A surface that mixes greasy and charged groups poses two chemical problems at once, because a binder has to cover the nonpolar parts while finding partners for the charges it takes out of water. This site, on a DUF402 domain-containing protein from Actinomycetes, was such a surface, with aromatic side chains on its strands and a cluster of acids and bases nearby. The binder was a nanobody of 114 residues. All structures and outcomes described here were computed, and none was measured.

Target sequence: MAPPTTTLLRYLYPDGRVQAALPLRMVEAPAGVVAGWLSSGSEIAYWATTEGEDPRAVPLDSRFHQHLTTAQRAWTGGSVLRVIPLAEPWQVLHFWNADGTFAGWYVNLESEKRRDRLGLVAVDWHLDVLISADFEAEWKDEDEAAAAVKTEYLRDEDLDHARRTGEAIMADPRSFIDALGRWDVTHSPAVSEPALTLPVGWDVL

Starting nanobody: QVQLVESGGGLVQVGGSLRLSCVVSGSYFFDADMGWYRQAPGKRREMVADITRGGTTKYAGSVKGRFTISRDNAKKTSYLQMNNVKPEDTGVYYCRLVYYVIYWGQGTQVTVSS

Computed backbone of the complex, before any changes:
């Protein structure tokens, strides 16, 4: 029985540079699924303007025209459980409120994952589905996804795939979550988990 | 973690104006959509106005042309400007933040007096 391990989830820019790097503390998961915690306070890398700011602070009209880089920062949210079926065009983030109650699911629509020397690599499709704890679903970032395609930052076929995937999920969110598994019931954030750090070479594929 | 602090509610005369504010604490404001919902006694909570992080706005038909939602990203604040208020605008107004999950403020009372 191996001790708990960490892995690195990375997202790529269209030109192949690293857009984001998120260390995860792995938990037991079925074959074909990677599951892990991004602990509060962990060192991450995330897309940034040349000034180091969140690109989403830039107006949508100009966001995807600017030169983007990648900056290290601390994950300042609460601990998040990511459940990542490798062959699916999505993963599911699980969030809890500060009082320990389950807050909801965030479905990130993204490419199938590829394994590499540090962990997993994917391409974010900039469109998401929120599912509340009472199984009500809604889109997130539709205007941003459209802007990304308009500027050729995101391929049209990838957005079409994301839309079809999200529509299927939203047609029956409860069945989707049931098929994923009830990780929201069987897991909870630990009170005190060590923050993770980025491995050497996180910025090189 | 994320906290929403509403202000600006109170008593306002029919035809008057009121501005609601919602200050967001935490580092997620830039990724978040903001909104204002309201609930009158005996009714469901209903959408009043939404603004995406990209600035796209949406309004309930009953308030379109009278209310304006805006956001100030530097101040991490969402505003609802309420003009030409009517008695049916009376209710508790809730700030809504949509990030990875949905967060609600505690609500601020708006009462339109004739």
């Amino acid at each position: 029985m191996a001790p708990p391990t960490t892995t690195l989830l990375r997202y790529l820019y269209p030109d192949g540079r690293v857009q984001a790097a998120l260390p995860l503390r792995m938990v037991e998961a079925p074959a074909g699924v990677v599951a892990g915690w991004l602990s509060s306070g962990s060192e991450i890398a995330y897309w940034a303007t040349t000034e180091g700011e969140d690109p989403r602070a830039v107006p949508l009209d100009s966001r995807f025209h600017q030169h983007l880089t990648t900056a290290q920062r601390a994950w300042t949210g609460g601990s998040v459980l990511r459940v990542i079926p490798l062959a699916e065009p999505w993963q599911v983030l699980h969030f809890w409120n500060a009082d320990g109650t389950f807050a909801g699911w965030y479905v990130n629509l993204e490419s199938e994952k590829r394994r590499d020397r540090l962990g997993l690599v994917a391409v974010d499709w900039h469109l998401d589905v929120l599912i509340s704890a009472d199984f009500e679903a809604e889109w997130k970032d539709e205007d941003e996804a459209a802007a990304a395609v308009k500027t050729e930052y995101l391929r049209d076929e990838d957005l079409d795939h994301a839309r079809r995937t999200g529509e299927a999920i939203m047609a029956d969110p409860r069945s989707f979550i049931d098929a994923l598994g009830r990780w929201d019931v069987t897991h909870s954030p630990a009170v005190s988990e060590p923050a993770l750090t980025l491995p050497v070479g996180w910025d090189v594929l | 973690q994320v906290q929403l602090v509403e202000s600006g509610g109170g008593l306002v005369q029919v035809g008057g104006s009121l501005r609601l504010s919602c200050v967001v604490s935490g580092s997620y404001f830039f990724d978040a959509d903001m909104g204002w919902y309201r609930q009158a006694p005996g009714k469901r909570r209903e959408m009043v106005a939404d603004i995406t992080r990209g600035g796209t706005t949406k309004y309930a038909g009953s308030v379109k042309g009278r209310f304006t939602i805006s956001r100030d990203n530097a101040k991490k604040t969402s505003y609802l400007q309420m003009n030409n208020v009517k008695p049916e605008d009376t209710g508790v107004y809730y700030c809504r933040l949509v990030y990875y999950v949905i967060y609600w403020g505690q609500g601020t009372q708006v009462t339109v007096s004739s």

Residues are numbered sequentially along each chain, without an antibody numbering scheme. In the starting model, the binder's CDR3 laid Y100 and V101 on the target's nonpolar strand surface and paired R96 with the target's E138. CDR2 faced the acidic stretch from D141 to E144, while CDR1 reached D54 and the backbone around G77. Each variant was compared with the current lead, at first this starting design.

The first variant, T52→Y/Y100→L, came out far behind in the prediction. The binder's T52 had donated a hydrogen bond to the target's D143, and Y100 had rested among the target's W75, L93, F95 and Y106. Tyrosine may have been too bulky for the first role and leucine too small for the second, but the complex could not be modelled reliably enough to tell.

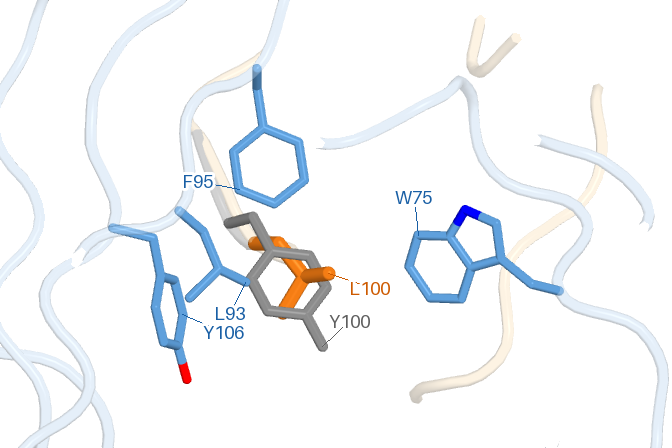
Y100→L beside the target's W75, L93, F95 and Y106, with the old side chain in gray, the new one in orange and target residues in blue. The close-ups each come from a single predicted structure, whose polar contacts are dashed; the discussion ignores those that don't recur across predictions.

With Y28→S/G54→E, predicted binding was weaker. In CDR1, serine gave up the hydrogen bonds from Y28 to the backbone of the target's T76 and G77. In CDR2, glutamate formed a salt bridge with the target's R63 but also sat near the like charge of D143, which lost its contact with the binder's T52. The new ion pair probably came at the price of repulsion next door.

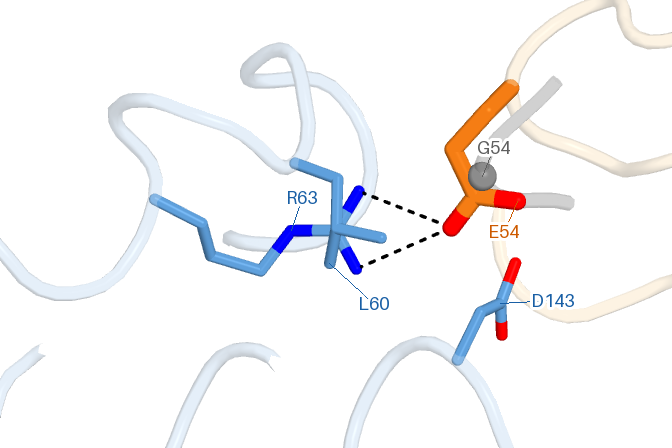
G54→E with the target's L60, R63 and D143.

Y28→D/I102→L was also expected to hurt. D28 exchanged the tyrosine's backbone hydrogen bonds for a salt bridge with the target's R73, while L102 in CDR3 only grazed the target's L130 and E138, as isoleucine had. Exposed salt bridges often gain little over contact with water, which may be why this one did not carry the pair.

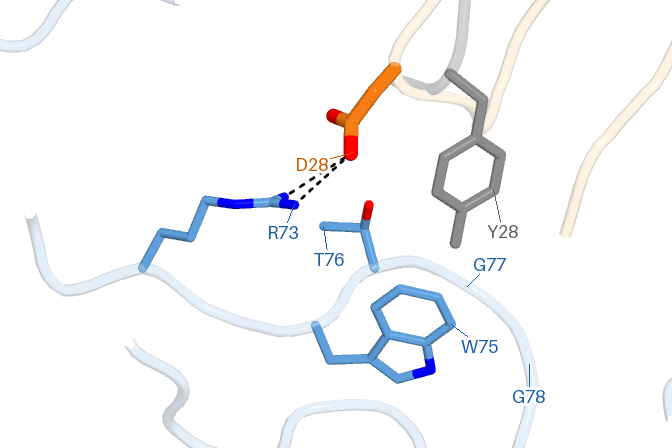
Y28→D near the target's R73 and residues W75 to G78.

Y28→I/G54→S was predicted to strengthen binding. I28 made no lasting contact, and the binder's F30 lost touch with the target's D54. However, where glycine had offered almost nothing, S54 settled against the target's L60 and hydrogen-bonded to both R63 and E144. A neutral hydroxyl can donate and accept, so it suits a spot between opposite charges. Serine was the likelier source of the gain, although it was not tested alone, and both mutations entered the current lead.

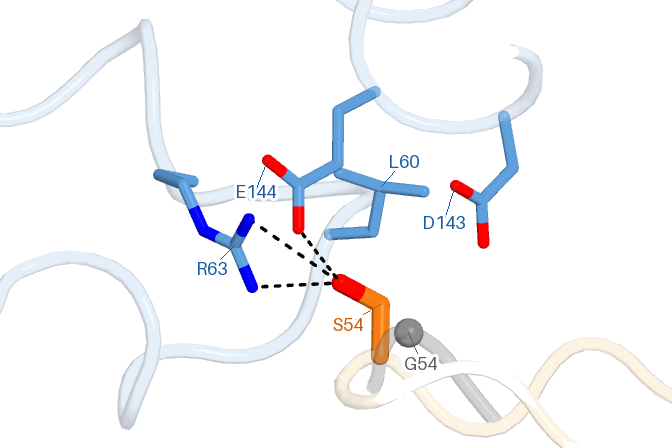
G54→S among the target's L60, R63, D143 and E144.

D31→Y/Y99→L was predicted to be severely damaging. The binder's D31 had lain close to the target's D54, an apparent repulsion, and Y99 in CDR3 had only brushed the target's Y106, L130 and K140. These slight contacts did not explain why the variant lacked any dependable binding arrangement. One of the two residues may have supported the shape of its loop.

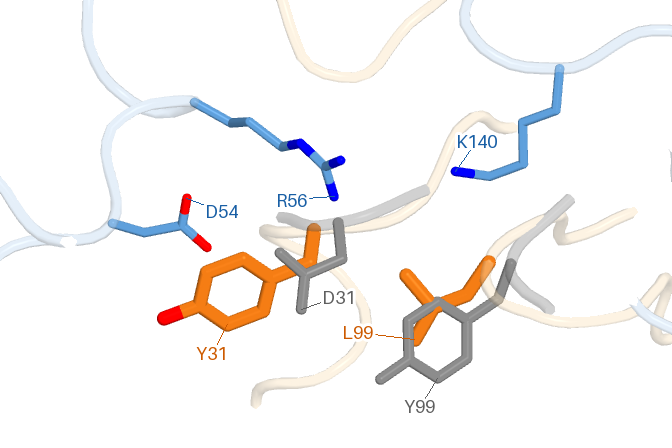
D31→Y and Y99→L with the target's D54, R56 and K140.

Predicted binding was far weaker for R53→E/R96→L. In the current lead, the binder's R53 lay against the target's R56 despite their shared charge, and R96 formed a salt bridge with the target's E138. The mutations removed that bridge and put an acid near the target's acidic stretch. No trustworthy complex emerged, so a mismatch of charge remained only a plausible explanation.

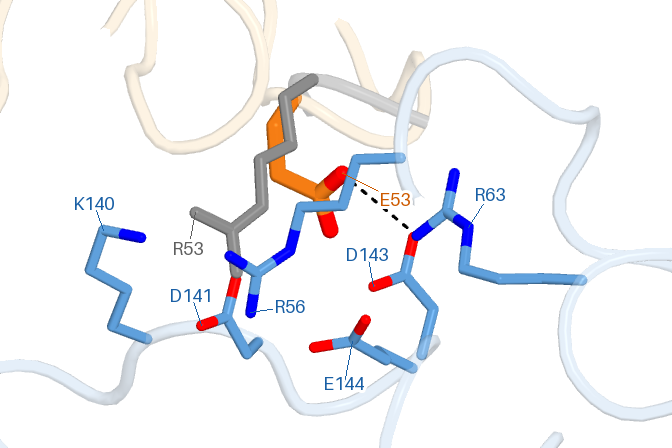
R53→E with the target's R56, R63, K140, D141, D143 and E144.

D33→G/V101→L came out behind in the prediction. Glycine removed a CDR1 acid from the vicinity of the target's D141 and made no contact in its place, while L101 covered the same target residues as valine had, F95, A103 and G104. The contacts gave no clear reason for the decline. Glycine may have loosened the binder, or leucine may have fitted that surface less well.

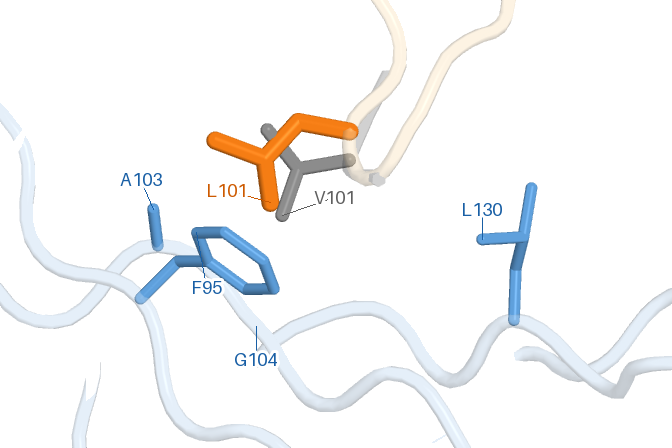
V101→L with the target's F95, A103, G104 and L130.

T57→I/Y99→W was predicted to be advantageous and became the current lead. Position 57 in CDR2 had no persistent contact before or after. W99, in contrast, reached the target's W75, G77 and F95, where tyrosine had had little to hold, and the binder's I102 now leaned on the target's L130. The broad indole ring plausibly extended the nonpolar interface, though a contribution from I57 could not be excluded.

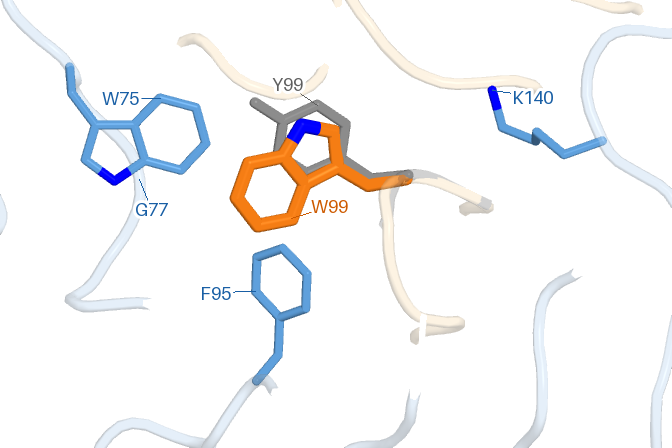
Y99→W with the target's W75, G77, F95 and K140.

F30→S/V98→R came out ahead in the prediction, and both mutations were kept. F30 had by then drifted out of regular contact, and serine added none. In CDR3, V98 had touched only the target's K140, whereas R98 stretched along L130, E138 and K140 and formed a salt bridge with E138. Arginine offers a long hydrocarbon stem with a charged tip, which probably suited this border between nonpolar and acidic surface.

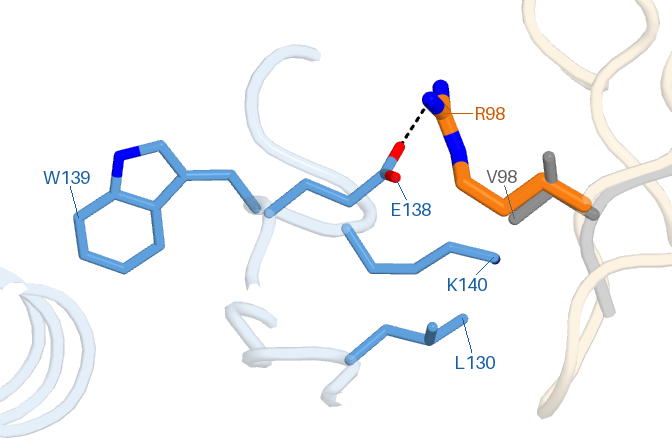
V98→R with the target's L130, E138, W139 and K140.

R98→Y/Y100→V was expected to hurt badly. It removed the new salt bridge to the target's E138 together with the ring that had lain among W75, L93, F95 and Y106. The prediction found no convincing placement for this binder, and the two losses could not be weighed separately.

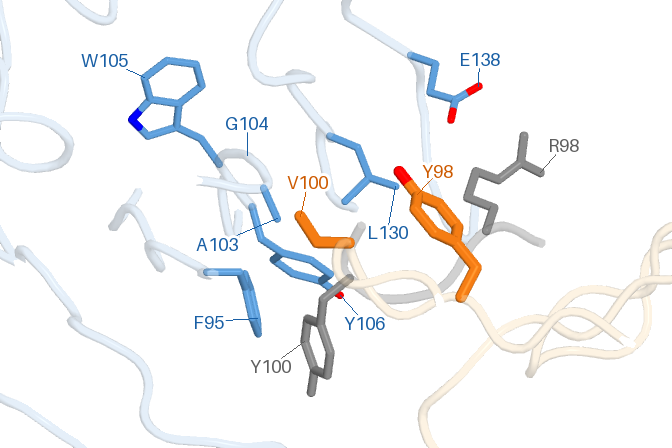
R98→Y and Y100→V with the target's F95, A103 to Y106, L130 and E138.

For T52→P/Y100→S, predicted binding was much weaker. Proline had no hydroxyl to offer the target's D143, and S100 kept contact with the target's F95 and Y106 but no longer reached W75 or L93. The binder shifted, and its S54 lost hold of the target's L60 and R63. New contacts, including a hydrogen bond from R98 to the backbone of the target's W139, evidently did not compensate.

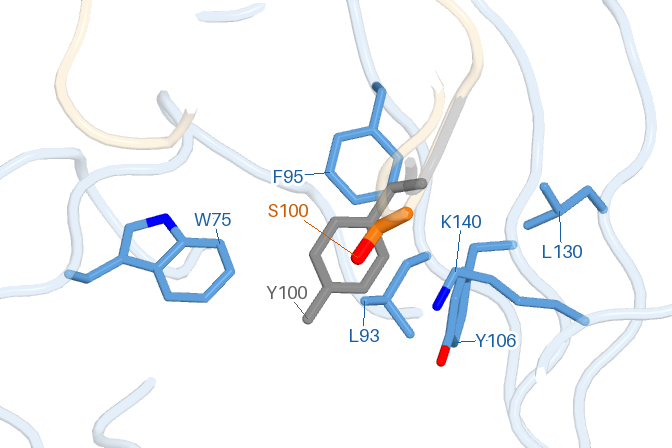
Y100→S with the target's W75, L93, F95, Y106, L130 and K140.

R53→K/R96→Q was predicted to weaken binding sharply. K53 preserved the contacts that arginine made in this lead, including salt bridges to the target's D141 and E144. Q96 reduced the salt bridge with the target's E138 to a hydrogen bond, and the binder's R98 no longer lay snugly against that glutamate. This pointed toward the lost charge at position 96, although such modest changes did not account for the size of the drop.

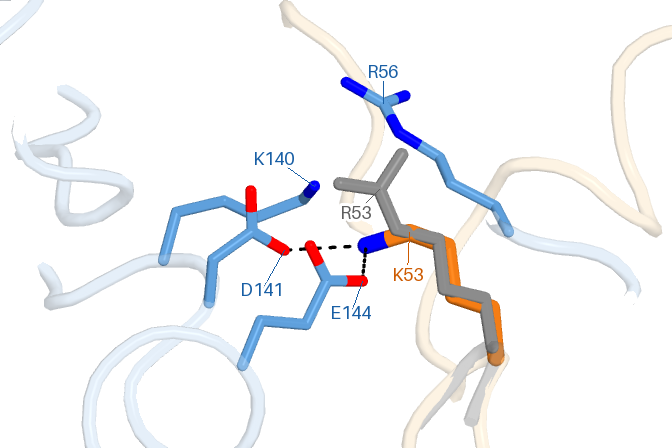
R53→K with the target's R56, K140, D141 and E144.

R98→M/W99→V fell behind in the prediction. Methionine followed the same path along the target's L130, E138 and K140 but could not form the salt bridge. Valine lost the tryptophan's remaining contact, with the target's G77, while the binder's Y100 slipped from L93 and I102 from L130. Both the charge and the large ring may therefore have helped to seat CDR3.

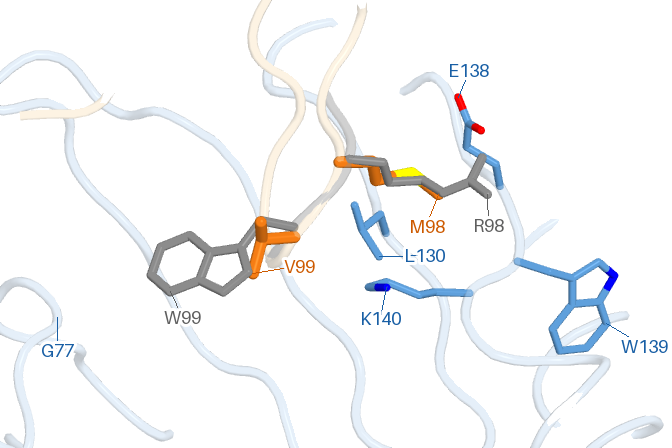
R98→M and W99→V with the target's G77, L130, E138, W139 and K140.

R53→I/R96→N was predicted to be damaging. I53 still touched the target's R56 but gave up the salt bridges to D141 and E144, and N96 no longer engaged E138. The binder's S54 and R98 also lost contacts, although I102 gained one with E138. Ion pairing again appeared to matter, but the contacts did not explain why this variant suffered less than the more conservative R53→K/R96→Q.

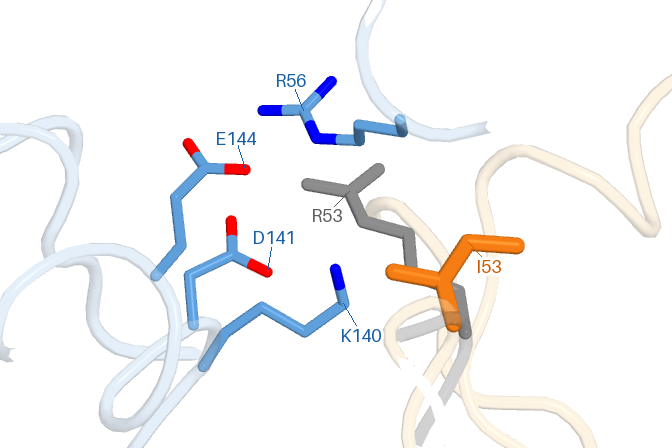
R53→I with the target's R56, K140, D141 and E144.

D33→G/T52→N was expected to weaken binding. N52 kept a hydrogen bond to the target's D143 but lacked threonine's close fit against it. The binder's T56 also eased away from D143, and S54 lost its bond to E144, suggesting a less well seated CDR2. As before, removing D33 from beside the target's D141 brought no net benefit, though its own effect was never isolated.

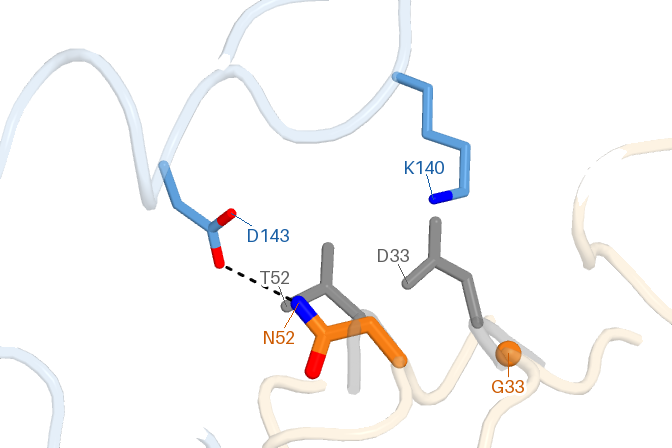
T52→N and D33→G with the target's K140 and D143.

The best design overall carried Y28→I/F30→S/G54→S/T57→I/V98→R/Y99→W. It came out far ahead of the starting nanobody in the prediction, and its interface was modelled with confidence.

Final nanobody: QVQLVESGGGLVQVGGSLRLSCVVSGSIFSDADMGWYRQAPGKRREMVADITRSGTIKYAGSVKGRFTISRDNAKKTSYLQMNNVKPEDTGVYYCRLRWYVIYWGQGTQVTVSS

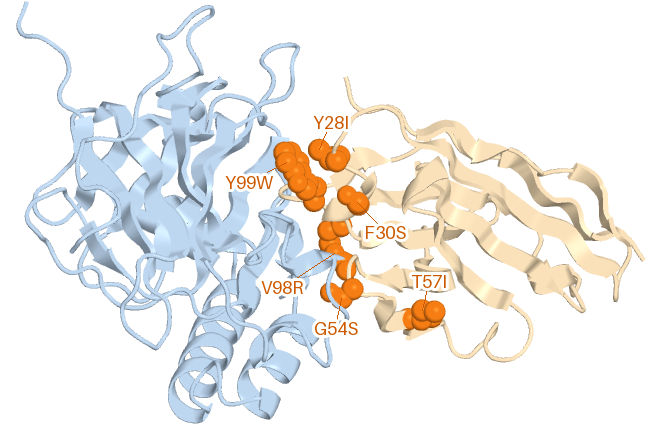
The final complex, with the target in pale blue, the binder in pale orange and the side chains that differ from the start as orange spheres.

For this target, the predictions favored a nonpolar CDR3 flanked by positive charge. That meant tyrosine at binder position 100 against the target's W75, L93, F95 and Y106, tryptophan at 99 near G77, and valine at 101 and isoleucine at 102 covering the adjoining strands. Arginines at 96 and 98 paired with the target's E138. In CDR2, they favored arginine at 53 for the target's D141 and E144, and small hydroxyl side chains around it: threonines at 52 and 56 for D143, and serine at 54 between R63 and E144. Binder positions 28, 30 and 57 ended up outside the interface.

The predictions disfavored variants that shrank the rings at 99 or 100, replaced T52 or the interface arginines, or put an acid at 54. Those that removed D31 or D33 also fell behind, despite the like charges nearby. Because every mutation was tested with a partner, these preferences remain inferences from pairs, best supported where the same position was changed several times.